The starting design was a 64-residue minibinder that laid two helices and their connecting loop against a DNA polymerase beta domain protein region from Clostridia.

Target: MSDIKLENYQDIINKVVEELKGLYGDKLRKIVLYGSYAKGTQNEESDIDIAVLVDEDEQVLKDYENKLDEIISEIGYRSFKLISIVDISYQRYMQYKEILPYYKNIENEGIVLYE

Starting design: NVDNVELSKEEEAELERMEEIFFARAEKKAKRSGGFPDLDKMRRRIRKMFKKLRKKMKKELANQ

In silico complex, binder last:
């Protein structure tokens, strides 16, 4: 194992927020931490679960995928963590946040990192 | 030049073992979550992560 240059959780989160703001620009509506890190039940092997709510149609989100992959892999390699980011259409999230189990989980457990 | 440097057999084996651990975690997560995040996306991202790691290790060897 070579190295981990992002030294702590807060540095990782700060970098994620910075990169996502650069990627989505004025279409970015919200960034939400969920999963074990949001619940405080994480261990050394836990990935970091992020939902990013974007003011784009779901089909348009595919256009961001290559750059999102690059952000995730760059931060992941430097931190030796799997950064699990899912971009979601903001309108679809708001429509289904009380219906779809995955969105309900984000809504119920999530900690807002950026709005 | 990192493009001309090869990792040792032992180094490559260790990277493959670590990458497999990450794949196993992604598979377990996808199974428990009903397919979120998408397993194919997680695997693609893991592969890219380890490609970057390999490149970094080669760069360090080239600088010796």
């Amino acid at each position: 194992m070579s190295d981990i240059k992002l030294e702590n959780y807060q540095d990782i989160i700060n970098k994620v927020v910075e990169e996502l703001k650069g990627l989505y620009g004025d279409k970015l509506r919200k960034i939400v931490l969920y999963g074990s890190y949001a619940k405080g039940t994480q261990n050394e092997e836990s990935d970091i679960d992020i939902a990013v709510l974007v003011d784009e149609d779901e089909q348009v989100l595919k256009d961001y995928e290559n750059k999102l992959d690059e952000i995730i892999s760059e931060i992941g390699y430097r931190s030796f963590k799997l950064i699990s980011i899912v971009d979601i259409s903001y309108q679809r999230y708001m429509q289904y946040k009380e219906i779809l189990p995955y969105y309900k989980n984000i809504e119920n457990e999530g900690i807002v990192l950026y709005e | 030049n990192v493009d001309n440097v090869e990792l040792s057999k032992e180094e490559e084996a260790e990277l493959e073992r670590m990458e497999e651990i990450f794949f196993a975690r992604a598979e377990k997560k996808a199974k428990r979550s009903g397919g979120f995040p998408d397993l194919d996306k997680m695997r693609r991202r893991i592969r890219k992560m380890f490609k970057k790691l390999r490149k970094k290790m080669k760069k360090e060897l080239a600088n010796q």

The binder's Arg25 and Lys29 paired with acidic target residues, as did Arg44, Arg45, Lys48 and Lys52 on its second helix. Its hydrophobic side chains gathered around the target's Tyr77, Phe80 and Leu82, while its loop reached Val86 and Tyr102. All structures and changes in binding described here were computed, not measured. Each variant was compared with the baseline, the best design up to that point, and mutations always refer to the binder.

The first variant, arginine 25 to glutamine with phenylalanine 50 to leucine, was predicted to associate less readily than the starting design. A salt bridge to the target's Glu45 gave way to a backbone hydrogen bond, and the smaller Leu50 lost steady contact with the target's Phe80. Either loss could have been responsible.

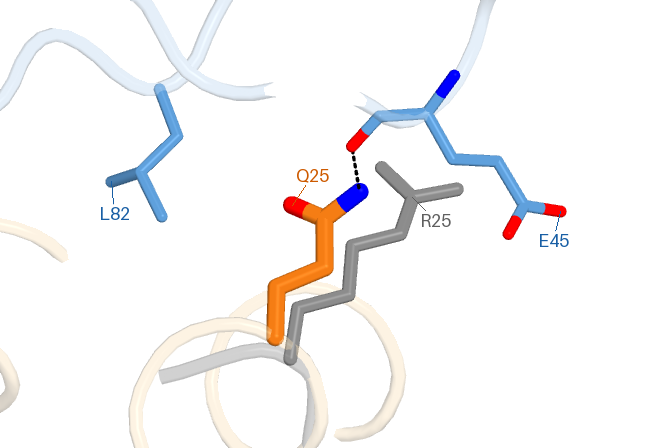
Arginine 25 to glutamine near the target's Glu45 and Leu82, with the old side chain gray, the new one orange and target residues blue. Here and below, any dashes link polar atoms that lie close in one sampled model; the text goes by what most predictions agree on, which may be fewer bonds.

Lysine 48 to leucine was computed to be favorable. This second-helix position gave up a salt bridge to the target's Glu70 and contact with Ser73, resting against Asp69 instead, while the binder's Phe36 gained contact with the target's Val86. The salt bridge was evidently dispensable, perhaps because exposed ion pairs compete with water. This variant became the baseline.

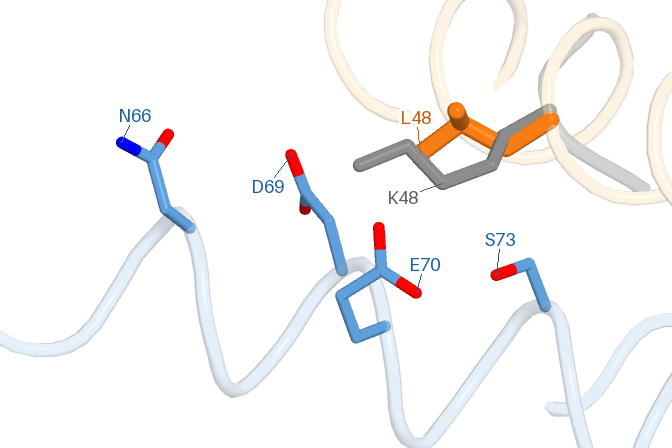
Lysine 48 to leucine beside the target's Asp69, Glu70 and Ser73.

With leucine 53 to threonine, the binder's hold was expected to loosen. Both side chains touched the target's Tyr77, so the contacts offered no clear explanation, although threonine is less hydrophobic and less suited to a helix.

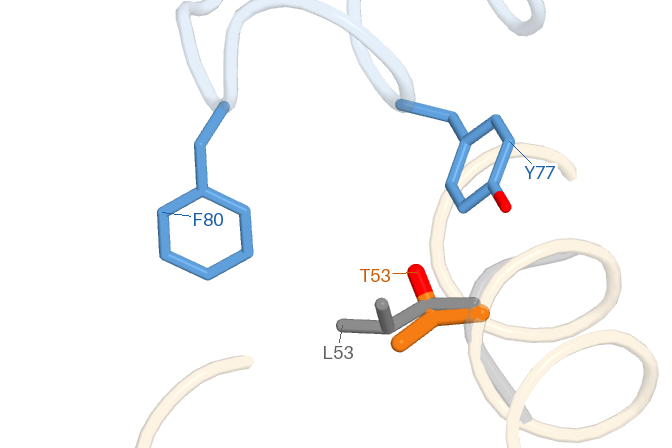
Leucine 53 to threonine near the target's Tyr77 and Phe80.

After arginine 45 to asparagine and lysine 56 to glutamine, the modelled binder likely bound more tightly. Asn45 replaced a salt bridge to the target's Asp69 with a hydrogen bond and still met Ile72. The binder's Lys41 took over the arginine's hydrogen bond to the backbone of the target's Ile85, and Met42 reached the target's Leu82. Gln56 added a hydrogen bond to the target's Tyr77. Both mutations were carried forward, their separate contributions unknown.

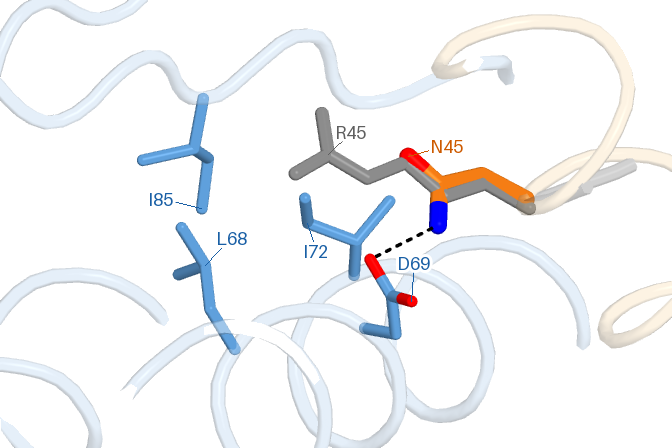
Arginine 45 to asparagine among the target's Leu68, Asp69, Ile72 and Ile85.

As a result of lysine 29 to alanine and leucine 48 to phenylalanine, predicted affinity fell sharply. Alanine could not reproduce the salt bridges to the target's Asp47 and Asp49. Phe48 touched the target's Asp69 and Ser73, but the binder's Lys41 and Asn45 lost their hydrogen bonds, suggesting that the second helix sat differently.

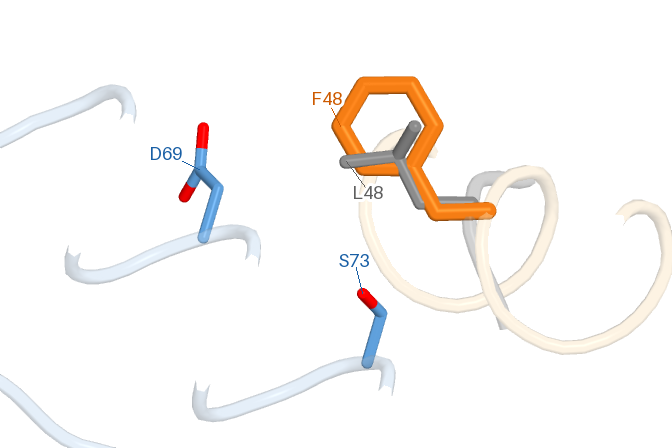
Leucine 48 to phenylalanine beside the target's Asp69 and Ser73.

The variant combining arginine 25 to asparagine with arginine 44 to tyrosine was modelled as associating less readily than the baseline. Asn25 scarcely reached the target's Glu45, and Tyr44 lay against Asp69 without the arginine's salt bridges to it and Glu65. The binder's Lys41 paired with Glu65 instead, apparently too little compensation.

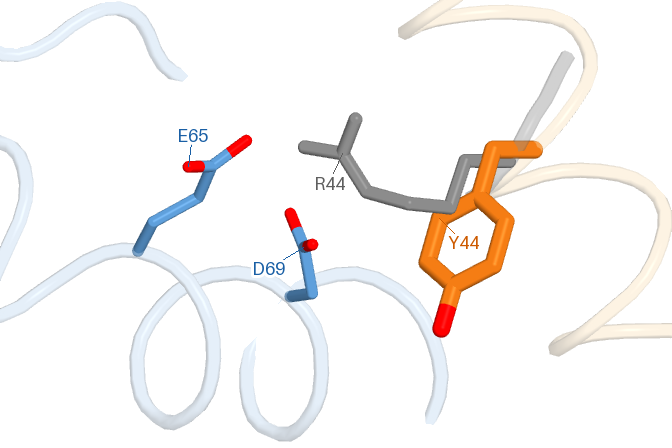
Arginine 44 to tyrosine near the target's Glu65 and Asp69.

Phenylalanine 22 to tyrosine with lysine 52 to serine was strongly unfavorable in the prediction, and the binder could no longer be placed reliably. Phe22 had nestled against the target's Phe80, Lys81 and Leu82, while Lys52 had bridged Glu70 and Glu74. A hydroxyl in a hydrophobic patch or the loss of two ion pairs might explain this, but there were no dependable new contacts to judge by.

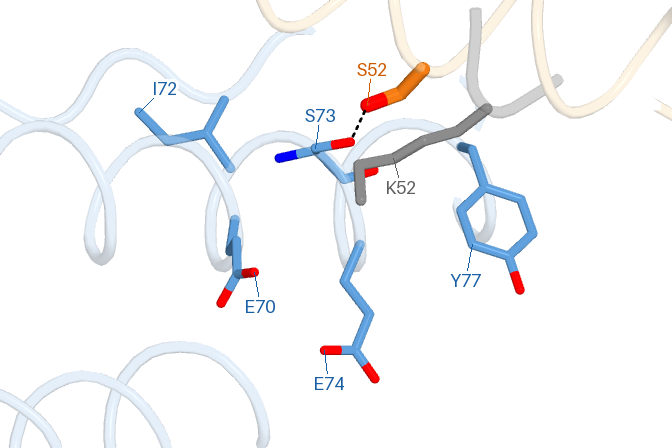
Lysine 52 to serine near the target's Glu70, Ser73, Glu74 and Tyr77.

Given phenylalanine 22 to alanine and arginine 25 to proline, the hold was expected to loosen greatly. Of its three target neighbors, position 22 kept only Leu82, and Pro25 had no lasting partner. Proline also lacks the backbone amide hydrogen that a helix needs, so it may have distorted the first helix.

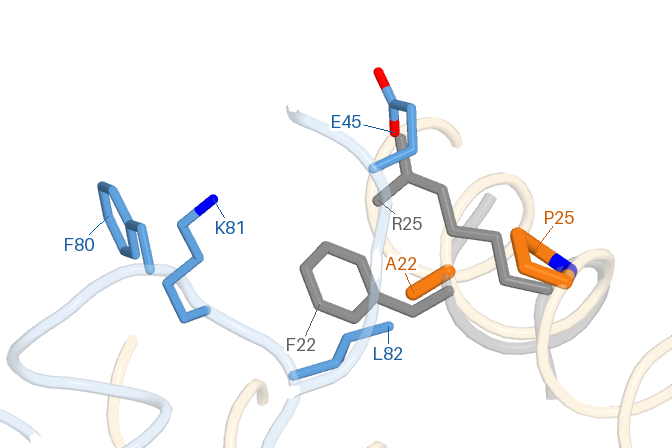
Phenylalanine 22 to alanine and arginine 25 to proline, with the target's Glu45, Phe80, Lys81 and Leu82.

After methionine 18 to glutamine and methionine 42 to leucine, tighter binding was predicted. Gln18 lay against the target's Phe80, which the baseline's methionine no longer met steadily, whereas Leu42 only grazed Leu82 and Ser84. The binder's Phe36 reached the target's Tyr103, and Lys52 added hydrogen bonds to the target's Ser73 and Glu70 backbone. The benefit may thus have been partly indirect. Both mutations joined the baseline.

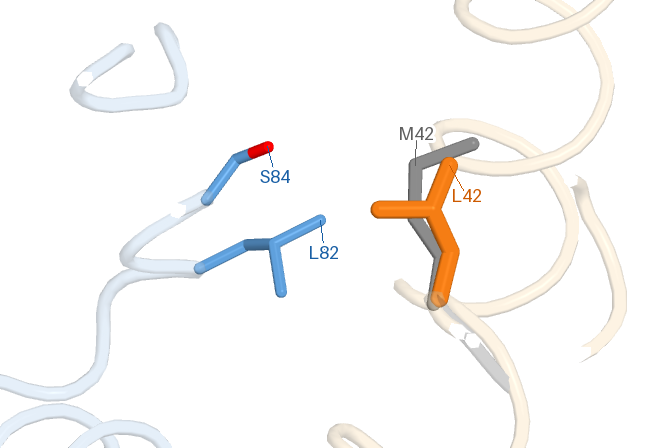
Methionine 42 to leucine near the target's Leu82 and Ser84.

Lysine 52 to glutamine lowered the computed affinity. The lysine's salt bridges to the target's Glu70 and Glu74 disappeared along with its hydrogen bonds, leaving only contact with Tyr77. As a lone mutation, this was good evidence that the site favored a long, positively charged side chain.

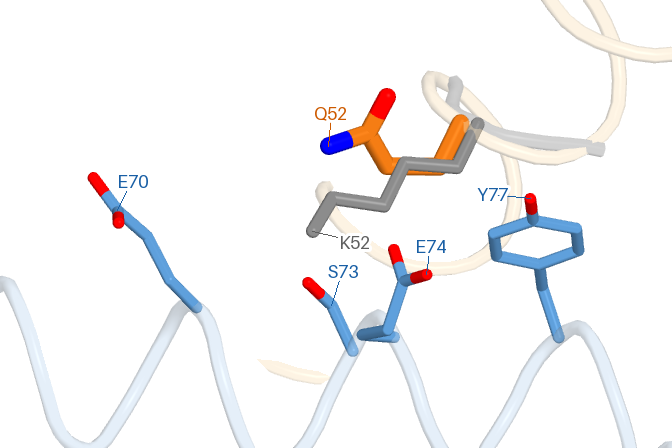
Lysine 52 to glutamine among the target's Glu70, Ser73, Glu74 and Tyr77.

Arginine 44 to leucine with leucine 48 to phenylalanine gave a variant predicted to associate far less readily. Leu44 lost both salt bridges and merely brushed the target's Asp69, while position 48 shifted from Asp69 to Ser73. Phe48 had now appeared in two steep declines, though never alone, so its share remained uncertain.

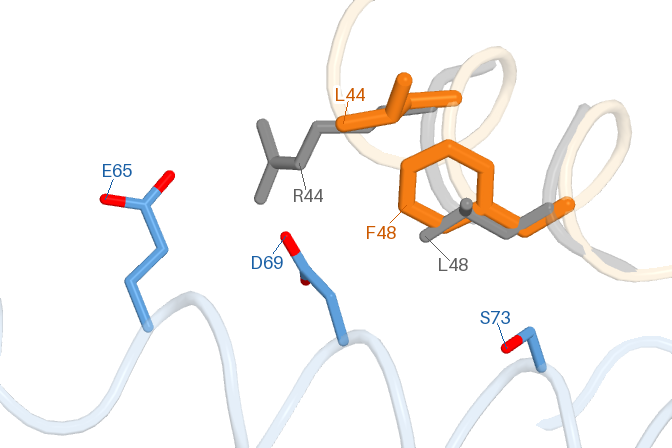
Leucine 48 to phenylalanine and arginine 44 to leucine, with the target's Glu65, Asp69 and Ser73.

Serine 33 to threonine with aspartate 40 to alanine had no appreciable computed effect, and the baseline stood. Position 33, on the first helix, hydrogen-bonded to the target's Tyr102 through its backbone, which threonine preserved while adding some packing. Position 40 had no regular target partner in either form.

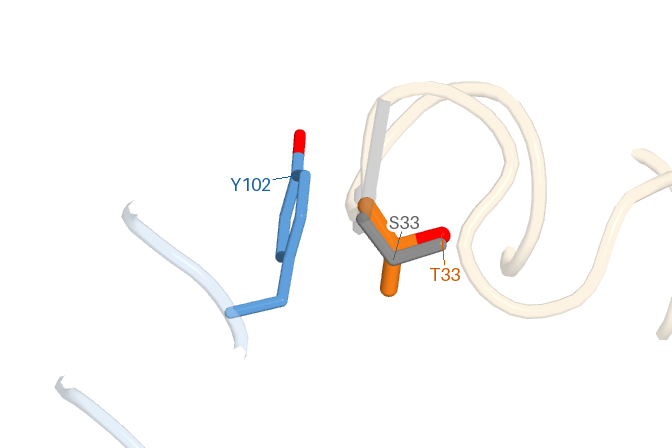
Serine 33 to threonine beside the target's Tyr102.

With arginine 25 to lysine and phenylalanine 36 to valine in place, the hold was expected to stay about the same, and neither was kept. Lys25 exchanged the salt bridge to the target's Glu45 for a backbone hydrogen bond. In the loop, Val36 retained the target's Val86 and Tyr102 but lost Ile88 and Tyr103. The lost contacts seemed inessential, unless a hydrogen bond from the binder's Gln56 to the target's Tyr77 offset them.

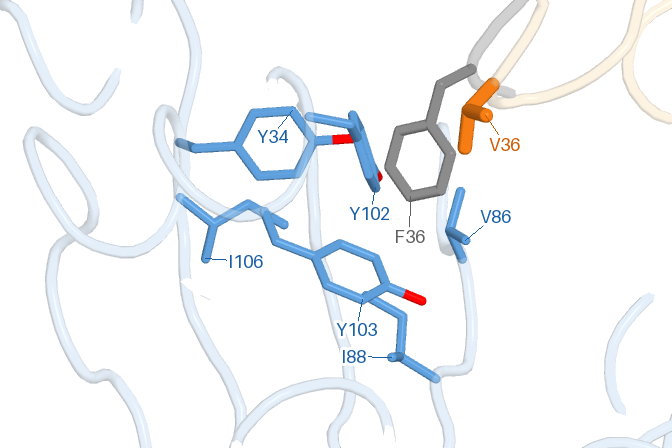
Phenylalanine 36 to valine near the target's Val86, Ile88, Tyr102 and Tyr103.

After phenylalanine 22 to tryptophan and lysine 41 to isoleucine, the modelled binder likely bound more loosely. Tryptophan kept the same three target neighbors, but Ile41 lost the salt bridge to the target's Asp69 and the hydrogen bond to the Ile85 backbone. Those losses offered the simpler explanation, although the larger ring may also have disturbed the fit.

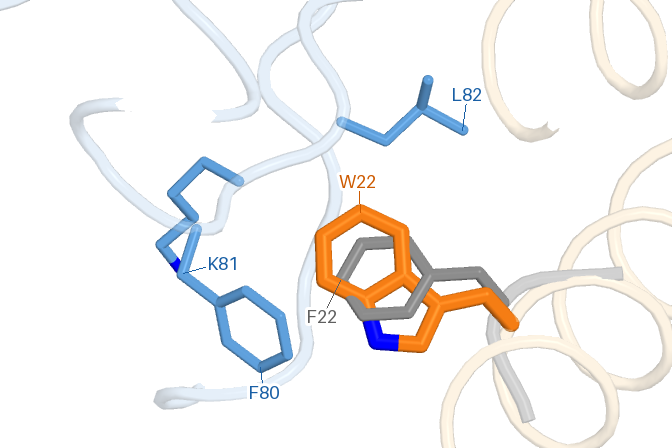
Phenylalanine 22 to tryptophan against the target's Phe80, Lys81 and Leu82.

Leucine 48 to alanine with phenylalanine 50 to leucine reduced the predicted affinity. Ala48 no longer rested on the target's Asp69, and Leu50 hardly reached Phe80. Both shorter side chains presumably left the second helix less snugly seated.

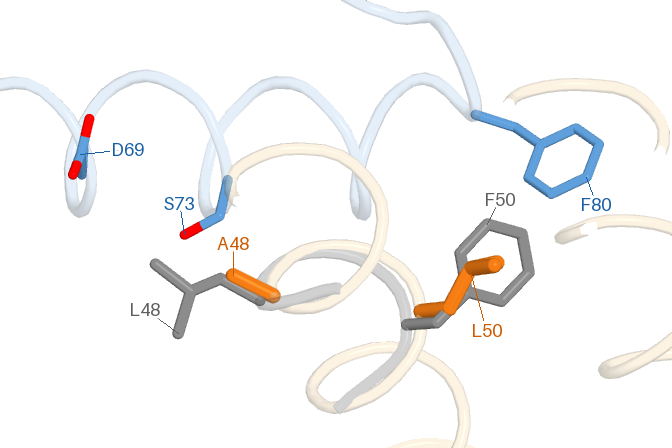
Leucine 48 to alanine and phenylalanine 50 to leucine, with the target's Asp69, Ser73 and Phe80.

The arginine 44 to histidine variant was computed to associate less readily than the baseline. Histidine, shorter and mostly neutral, hydrogen-bonded to the target's Asp69 but lost the salt bridges to it and Glu65. This lone mutation supported what the tyrosine and leucine variants had suggested, that the position needed both reach and charge.

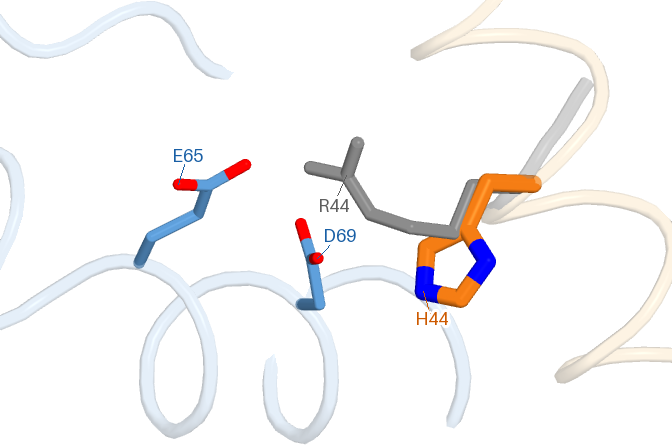
Arginine 44 to histidine near the target's Glu65 and Asp69.

The best design overall carried methionine 18 to glutamine, methionine 42 to leucine, arginine 45 to asparagine, lysine 48 to leucine and lysine 56 to glutamine. It was predicted to bind far better than the starting design, with a confidently modelled interface.

Final design: NVDNVELSKEEEAELERQEEIFFARAEKKAKRSGGFPDLDKLRRNIRLMFKKLRKQMKKELANQ

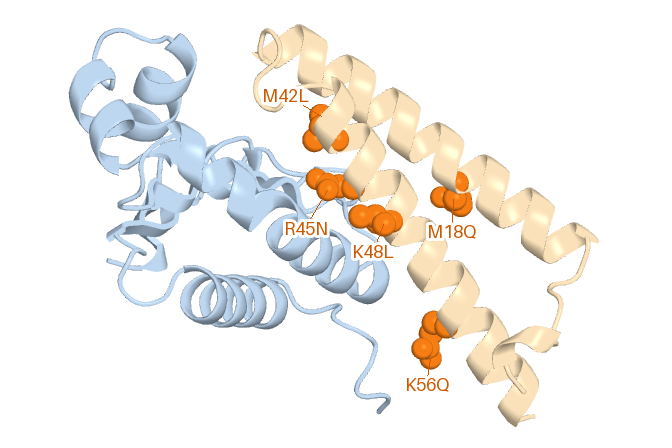
The final complex, with the target pale blue, the binder pale orange and the side chains that differ from the start as orange spheres.

The predictions favored long, positively charged side chains at particular sites, most clearly binder Arg44 facing the target's Glu65 and Asp69, and binder Lys52 facing Glu70 and Glu74. Paired mutations suggested the same for binder Lys29 and Lys41. Charge was not needed everywhere, since leucine was preferred to lysine at binder position 48, and neutral amides suited 45 and 56 together. Around the target's Tyr77, Phe80 and Leu82, the models favored keeping binder Leu53 and, on less direct evidence, Phe22 and Phe50, while positions 33, 36 and 40 appeared tolerant. They argued against neutralizing positions 44 and 52 or shrinking side chains at the hydrophobic patch and, more tentatively, against phenylalanine at 48 or proline within the first helix.